Minibinder design against single-stranded DNA-binding protein

Target, single-stranded DNA-binding protein: MNKVILMGRLTKNPEIKYAGKDNDMAVARYTLAVNRRYKRDGEQEADFISCVTFGKSAEFAQKYLYKGMRIVIGGRISTGSYKDKDGKTIYTTDVIVEEHEFAQNKDSGAGADSSETPKTDKDGFMEAKDGEIPFD

Starting binder: GEEDEEVEELLREMALLKEEAERGKSRGEKRKYYKLFKRLMARYAVMRFRPPIPPPVKEEMEELLEAIIELFRA

Predicted complex (target, then binder):
Amino acid sequence: MNKVILMGRLTKNPEIKYAGKDNDMAVARYTLAVNRRYKRDGEQEADFISCVTFGKSAEFAQKYLYKGMRIVIGGRISTGSYKDKDGKTIYTTDVIVEEHEFAQNKDSGAGADSSETPKTDKDGFMEAKDGEIPFD
Amino acid sequence: GEEDEEVEELLREMALLKEEAERGKSRGEKRKYYKLFKRLMARYAVMRFRPPIPPPVKEEMEELLEAIIELFRA
Repeated sequence: MNKVILMGRLTKNPEIKYAGKDNDMAVARYTLAVNRRYKRDGEQEADFISCVTFGKSAEFAQKYLYKGMRIVIGGRISTGSYKDKDGKTIYTTDVIVEEHEFAQNKDSGAGADSSETPKTDKDGFMEAKDGEIPFD
Repeated sequence: GEEDEEVEELLREMALLKEEAERGKSRGEKRKYYKLFKRLMARYAVMRFRPPIPPPVKEEMEELLEAIIELFRA
């Protein structure tokens, strides 16, 4: 089982890119600052989690998420690596985001758009009716 | 480079998926290939935020992705 649930704040606006001839597949990346439960003097107060998503979930992120916003995400951990210019192996860890929810903290956010979050399935594509394939 | 191996593997898996999805005829087959496609898309999405995929390979991947998307839309 590979499941991650996190609550935190975006450190910057999401980065968005598109794939496909008609830009019909969005991909998005953002960093989520997740507060640590216990703080020590001189230590950073948050963990910074790289999050990646695609499809409808990426379109949602581009449209509704911004720096400083507090959200809850559900997803899974993805690990990988690549070589930099010097041949050094760089190990990566990302959360593949499958679900977004707005956090209901009203301290700064009474003016946040209260529109219902667009419904997406856990893979970022629009959920089809029972028994339908999403691309028909 | 070493990143070429991961990129080439993803390209090969996309090409194989396209070919298998073209032959799929039932809803059960299409749903199976759709789940695999989502996993390949997650890998692609992560790669898009690493150092750039070489342009010829990136173009080939995006052509395969578009073709697969169209198969699921048909």

All structures and binding outcomes here were predicted by computer, and none was measured.

The first mutant combined A42->L in binder helix 2 with F72->Y in helix 3. A42 had sat against target F54 and I96, while F72 only grazed target I133. Computed binding fell sharply, and no reliable complex emerged. Leucine may have been too bulky for the space beside those strand residues, although the tyrosine could also have contributed.

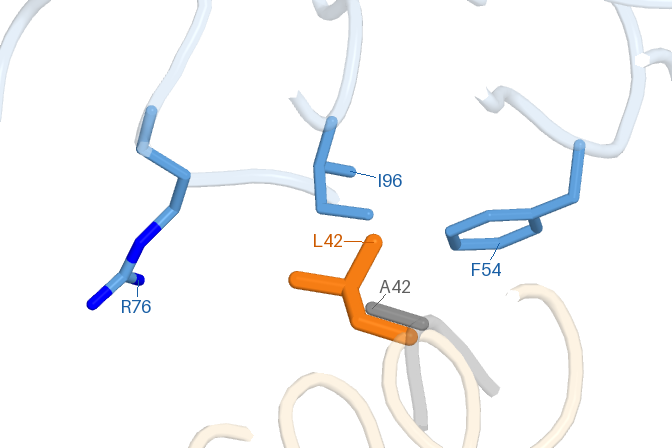
A42->L near target F54, R76 and I96, with the old side chain gray, the new one orange and target residues blue. Throughout, dashed lines are the polar contacts of just the one model drawn; the discussion ignores those that don't recur across predictions.

R31->Y, F37->V and M41->E all lay in helix 2. R31 had no lasting contact, F37 touched target F135, and M41 rested on target M25 and F54. This mutant badly underperformed in silico and could not be placed with confidence. Putting a carboxylate against a hydrophobic patch was a plausible cause.

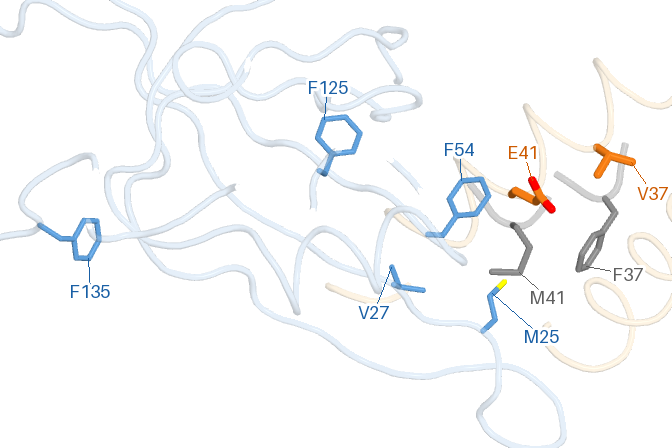
M41->E and F37->V near target M25, V27, F54, F125 and F135.

Next came Y34->V and R50->T in helix 2, with L65->P in helix 3. Y34 had leaned on target F125 and F135. R50 had touched target Y82 and hydrogen-bonded to target T92 and the S81 backbone, while L65 had no regular partner. Computed binding dropped steeply, leaving the binding mode uncertain. The shorter side chains probably gave up contacts, and proline may have disrupted the helix.

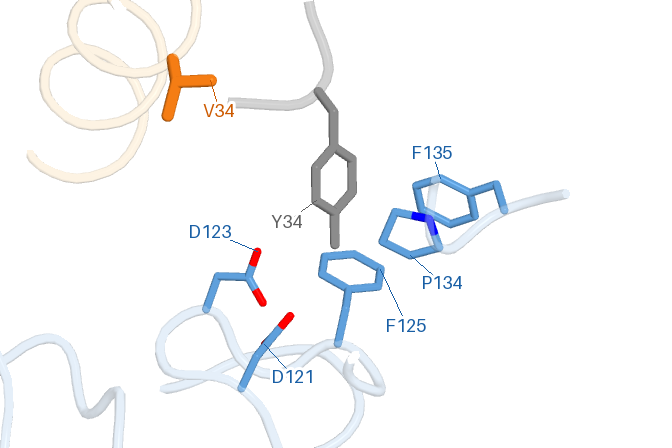
Y34->V, with the mutant overlaid on the parent's pose, near target D123, F125 and F135.

K38->R altered a helix 2 lysine that touched target F125 and formed a salt bridge with target D123. It came with E62->D in helix 3, where the glutamate lay against target A19. The mutant plainly outperformed the parent in silico and replaced it. R38 now rested on target F54, and D62 hydrogen-bonded to the backbone of target G20, with a further backbone-to-backbone bond to target K21. Binder E66 also reached target D22 and D24, while binder I69 left target F135. Arginine's flat end suits an aromatic ring, and the shorter aspartate may have let the target loop come closer, but their effects were not separated.

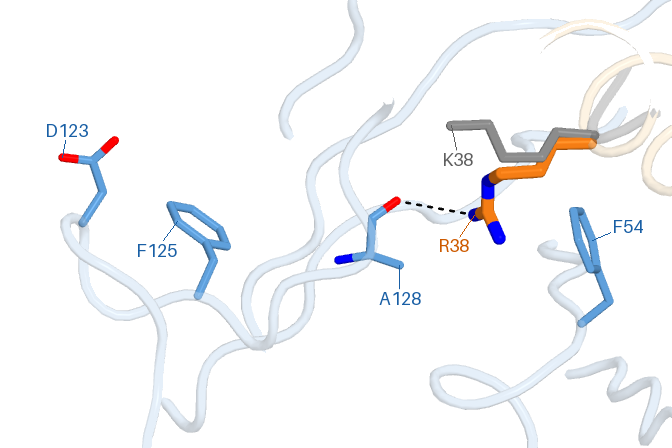
K38->R near target F54, D123 and F125.

On this new parent, E2->Q near the binder's N-terminus joined D62->W and E66->Y in helix 3. E2 had touched target K83, while D62 and E66 had hydrogen-bonded to the backbone of the target's G20–D24 loop. Computed binding went far down, with no dependable pose. The large rings may have crowded that loop, and tryptophan lacked aspartate's hydrogen-bond acceptors.

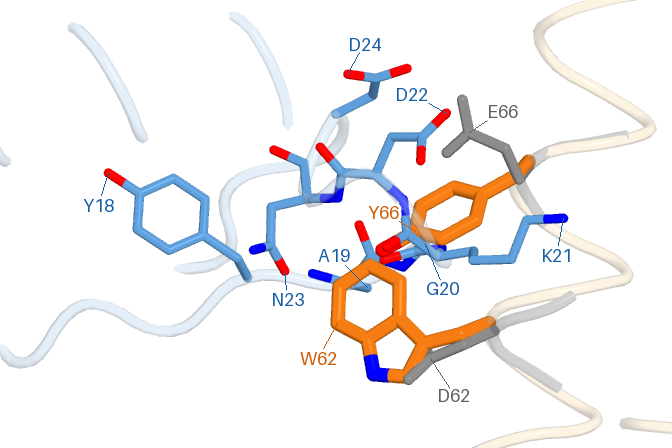
E66->Y and D62->W, with the mutant overlaid on the parent's pose, near target G20, K21, D22 and D24.

M41->F and R48->Y were both in helix 2. M41 had covered target M25 and F54, and R48 had lain along target K17, with hydrogen bonds to it and to the target Y18 backbone. The pair underperformed by a wide margin in silico. F41 added target V27, whereas Y48 kept the backbone bond to target K17, met target A19 and lost the bond to target Y18. Binder A45 came away from target V27, suggesting that the rigid rings disturbed the helix's close fit.

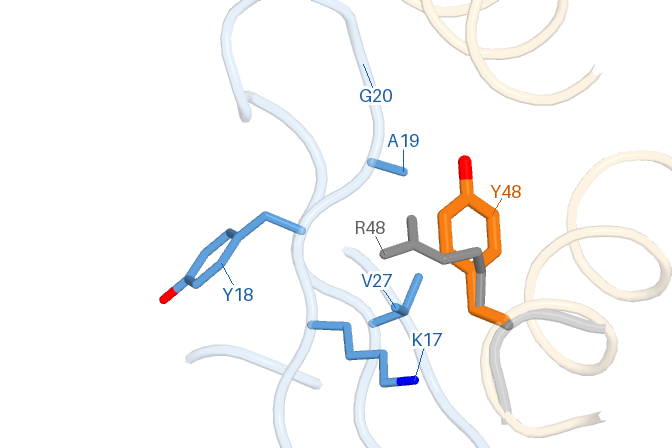
R48->Y near target K17, Y18, A19 and V27.

A42->L returned alongside R27->D and R38->T, all in helix 2. In this parent, A42 touched target I96, R38 touched target F54, and R27 had no steady partner. Computed binding decreased greatly, and the complex was poorly defined. Threonine was probably too short to replace arginine on the target's ring, and crowding by leucine was again a possibility.

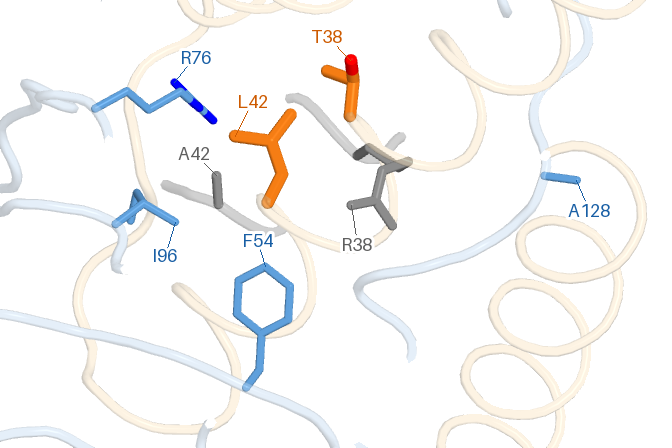
R38->T and A42->L near target F54, R76 and I96.

R48->M, R50->H and P51->M clustered at the end of helix 2 and the following loop. R48 had engaged target K17 and Y18, while R50 and P51 both touched target Y82. Computed binding clearly went up, and this mutant became the parent. M48 retained the backbone bond to target K17 and settled against target A19 and V27, a nonpolar surface suited to a flexible methionine. H50 touched target Y82 and T92, hydrogen-bonding to target D94 and, through its backbone, to target Y82. M51 only brushed target Y82, and binder E66 loosened its hold on the target loop. The new contacts at 48 and 50 offered a likely explanation, though neither change was tested alone.

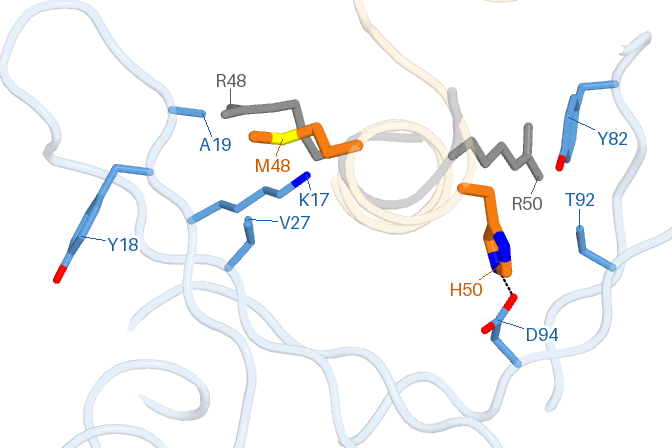
R48->M and R50->H near target K17, A19, V27, Y82, T92 and D94.

The following mutant carried E2->S, V46->L and E66->S. E2 no longer had a stable contact, and V46 in helix 2 lay on target V52 and D94. E66 touched target K21 and D22, close to the like charges of target D22 and D24. Computed binding held level, so the parent was kept. L46 additionally reached target I96, S2 skimmed target K83, and S66 hydrogen-bonded to the target K21 backbone. Binder D62 lost its own bond to that residue, so the gains may have been offset.

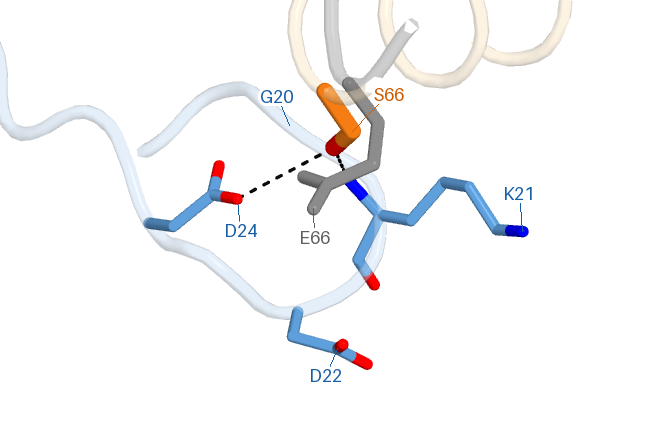
E66->S near target G20, K21, D22 and D24.

E66->S was then paired with K32->R, at a helix 2 position with no consistent target contact. In silico, the mutant matched the parent. R32 found no partner, while S66 bonded to target D24 and the K21 backbone. Binder D62 again lost its bond to target K21, suggesting an exchange of similarly useful contacts.

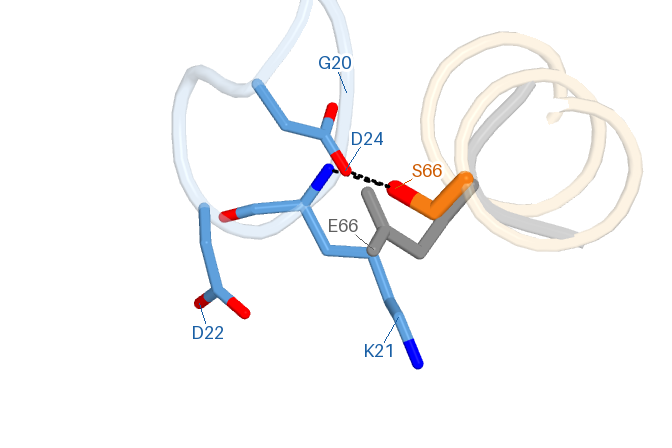
E66->S beside the target loop of G20, K21, D22 and D24.

F37->M in helix 2 accompanied D62->V and E63->Q in helix 3. F37 had rested on target M25, D62 had bonded to target G20 and K21, and E63 had lightly met target K21. The mutant underperformed severely in silico. The binder shifted, M37 and Q63 made no lasting contacts, and V62 touched target A19 without the former hydrogen bonds. Losing both an aromatic contact and a polar anchor probably unsettled the interface.

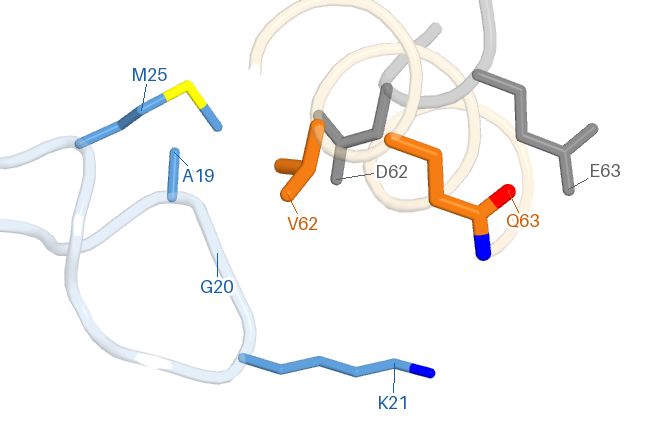
D62->V and E63->Q near target A19, G20, K21 and M25.

K58->Q, E63->Y and E66->G ran along helix 3. K58 and E63 had only skimmed target Y18 and K21, respectively, while E66 lay against target K21 and D22. Computed binding was essentially unchanged. Q58 and Y63 had no regular contacts, and G66 only grazed target K21. Binder L65 gained target G20, and binder I69 left target M25. The glutamate at 66 appeared dispensable, perhaps because charge repulsion offset its contacts.

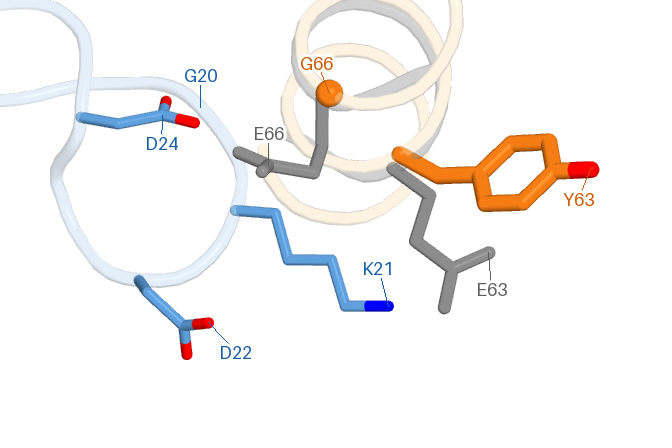
E66->G and E63->Y near target G20, K21, D22 and D24.

Another mutant joined E66->S to K30->L, which replaced a helix 2 lysine without a steady target partner. It performed on a par with the parent in silico. L30 stayed out of the interface, and S66 repeated its bonds to target K21 and D24, again apparently at the expense of binder D62's bond to target K21.

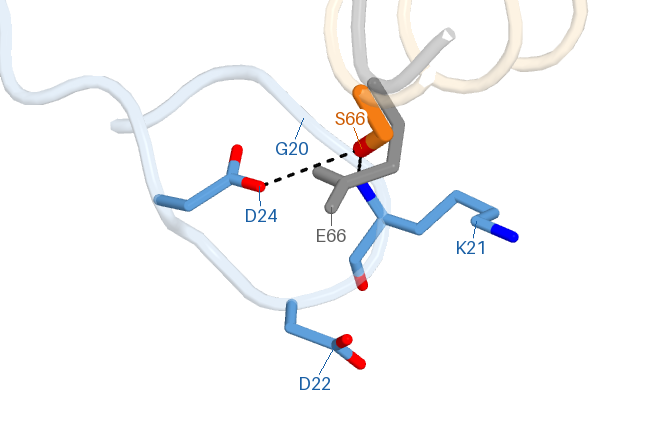
E66->S with target G20, K21, D22 and D24.

F49->V in helix 2 was combined with E66->H and R73->Q in helix 3. F49 had spanned target E15, K17, V27, A28 and R29. E66 had sat by the target's acidic loop, and R73 had formed a salt bridge with target D24. Computed binding stayed about the same. V49 touched target R29 and V52, with a backbone bond to the former. H66 hydrogen-bonded to target D24, while Q73 just reached target P134 and F135. The new bonds may have compensated for the lost ring and salt bridge.

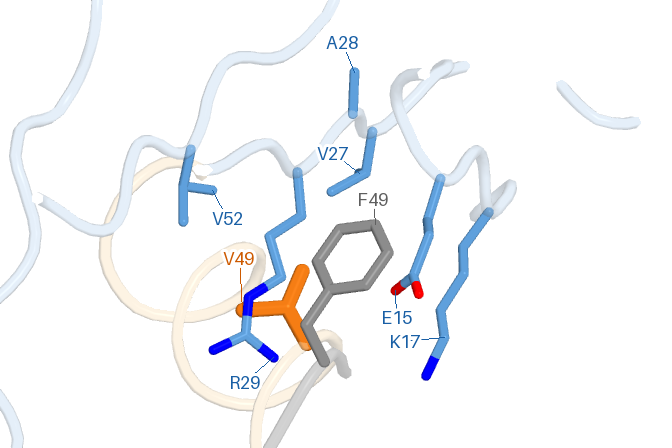
F49->V near target E15, K17, V27, A28, R29 and V52.

G1->S at the binder's N-terminus and E9->A in helix 1 replaced residues with no stable target contacts. Computed binding hardly moved. Neither new residue engaged the target, which likely explained the result.

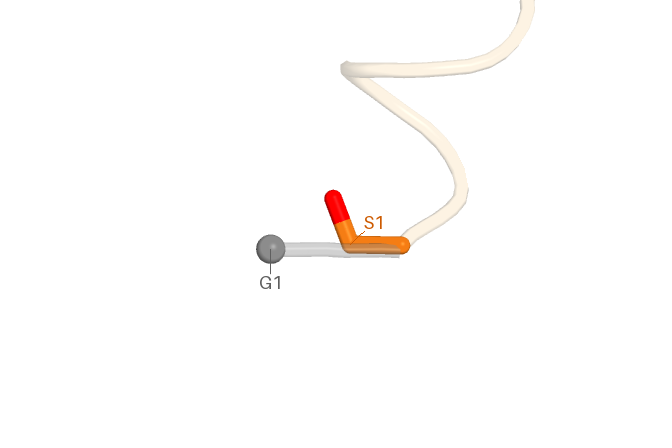
G1->S, with the old binder overlaid on the new pose and no target residue close enough to draw.

E3->P in the N-terminal loop came with E66->S and E70->R in helix 3. E3 had brushed target K83, E66 had touched target K21 and D22, and E70 had been near the like-charged target D24. The mutant was level with the parent in silico. S66 once more bonded to the target K21 backbone as binder D62 let go of it, and neither P3 nor R70 found a partner. Repulsion around target D24 therefore seemed a minor cost.

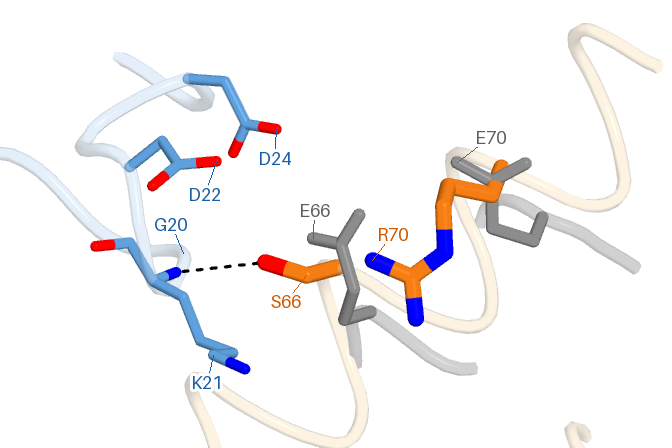
E66->S and E70->R near target G20, K21, D22 and D24.

A42->F and F49->Y in helix 2 were tried with E63->M in helix 3. A42 had touched target I96, F49 had stretched from target E15 to R29, and E63 had grazed target K21. Computed binding went down heavily. Yet F42 added target T53 and F54, Y49 kept the old contacts and bonded to the backbones of target E15, K17 and V27, and M63 still grazed target K21. These contacts did not explain the loss, although every mutant that enlarged A42 had fared badly.

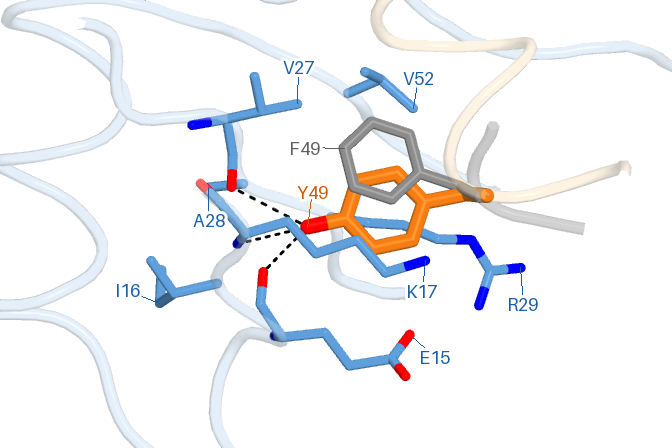
F49->Y near target E15, K17, V27, A28 and R29.

E3->P reappeared with M61->I in helix 3. E3 had made only a glancing contact with target K83, and M61 had none that persisted. There was no appreciable difference in silico. Neither replacement engaged the target, and new contacts from binder Y44, D62 and L65 to target A19 apparently added little.

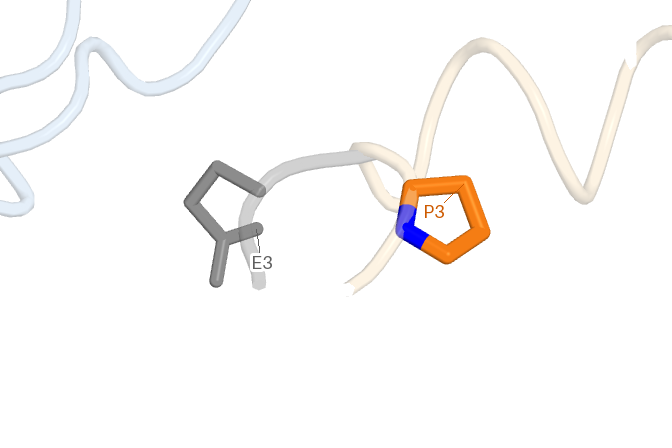
E3->P, with the old binder overlaid on the new pose and no target residue within drawing range.

E6->W, H50->T and I69->V fell in helices 1, 2 and 3, respectively. E6 had skimmed target S81 and Y82, H50 had engaged target Y82, T92 and D94, and I69 had rested on target M25. The mutant plainly underperformed in silico. W6 lay against target S81, but T50 kept only a contact with target Y82, without hydrogen bonds. V69 and binder F37 both drew back from target M25, and binder D62 lost its bond to target K21. The missing histidine bonds were a likely contributor.

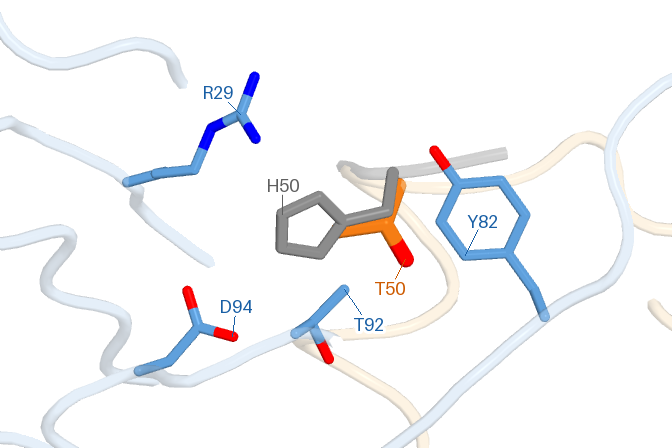
H50->T near target R29, Y82, T92 and D94.

The best design overall carried K38->R, E62->D, R48->M, R50->H and P51->M. It far outperformed the starting binder in silico, with a confidently predicted interface.

Final binder: GEEDEEVEELLREMALLKEEAERGKSRGEKRKYYKLFRRLMARYAVMMFHMPIPPPVKEEMDELLEAIIELFRA

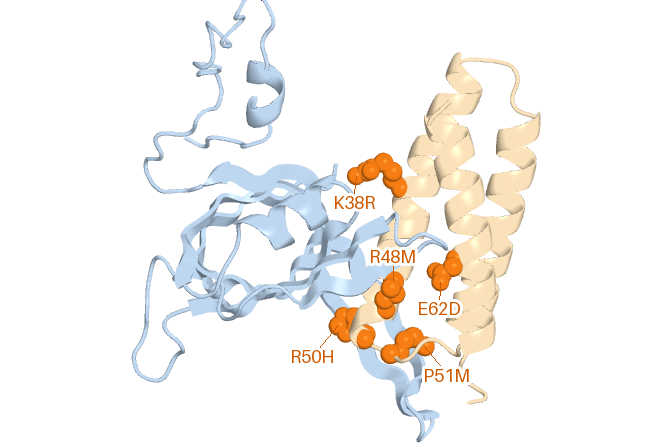
The final complex, with the target pale blue, the binder pale orange and side chains that differ from the start as orange spheres.

The predictions favored a binder whose helix 2 lay closely along the target's strands. That meant hydrophobic F37 and M41 at target M25, M41 and R38 at target F54, small alanines at 42 and 45, and valine or leucine at 46. At the helix's end, they favored flexible, nonpolar M48 over target A19 and V27, and H50 hydrogen-bonding to target Y82 and D94. F49 made broad contact, though valine was tolerated in one combination. On helix 3, short, polar D62 suited the backbone of the target's G20–K21 loop, while position 66 accepted serine, glycine or histidine without a net gain.

Because changes came in groups, the warnings remain inferences. The predictions argued against bulk at binder position 42, charge at 41, aromatic rings at 41 and 48 together, smaller replacements for F37, threonine at 38 or 50, hydrophobic residues at 62, and proline inside helix 3.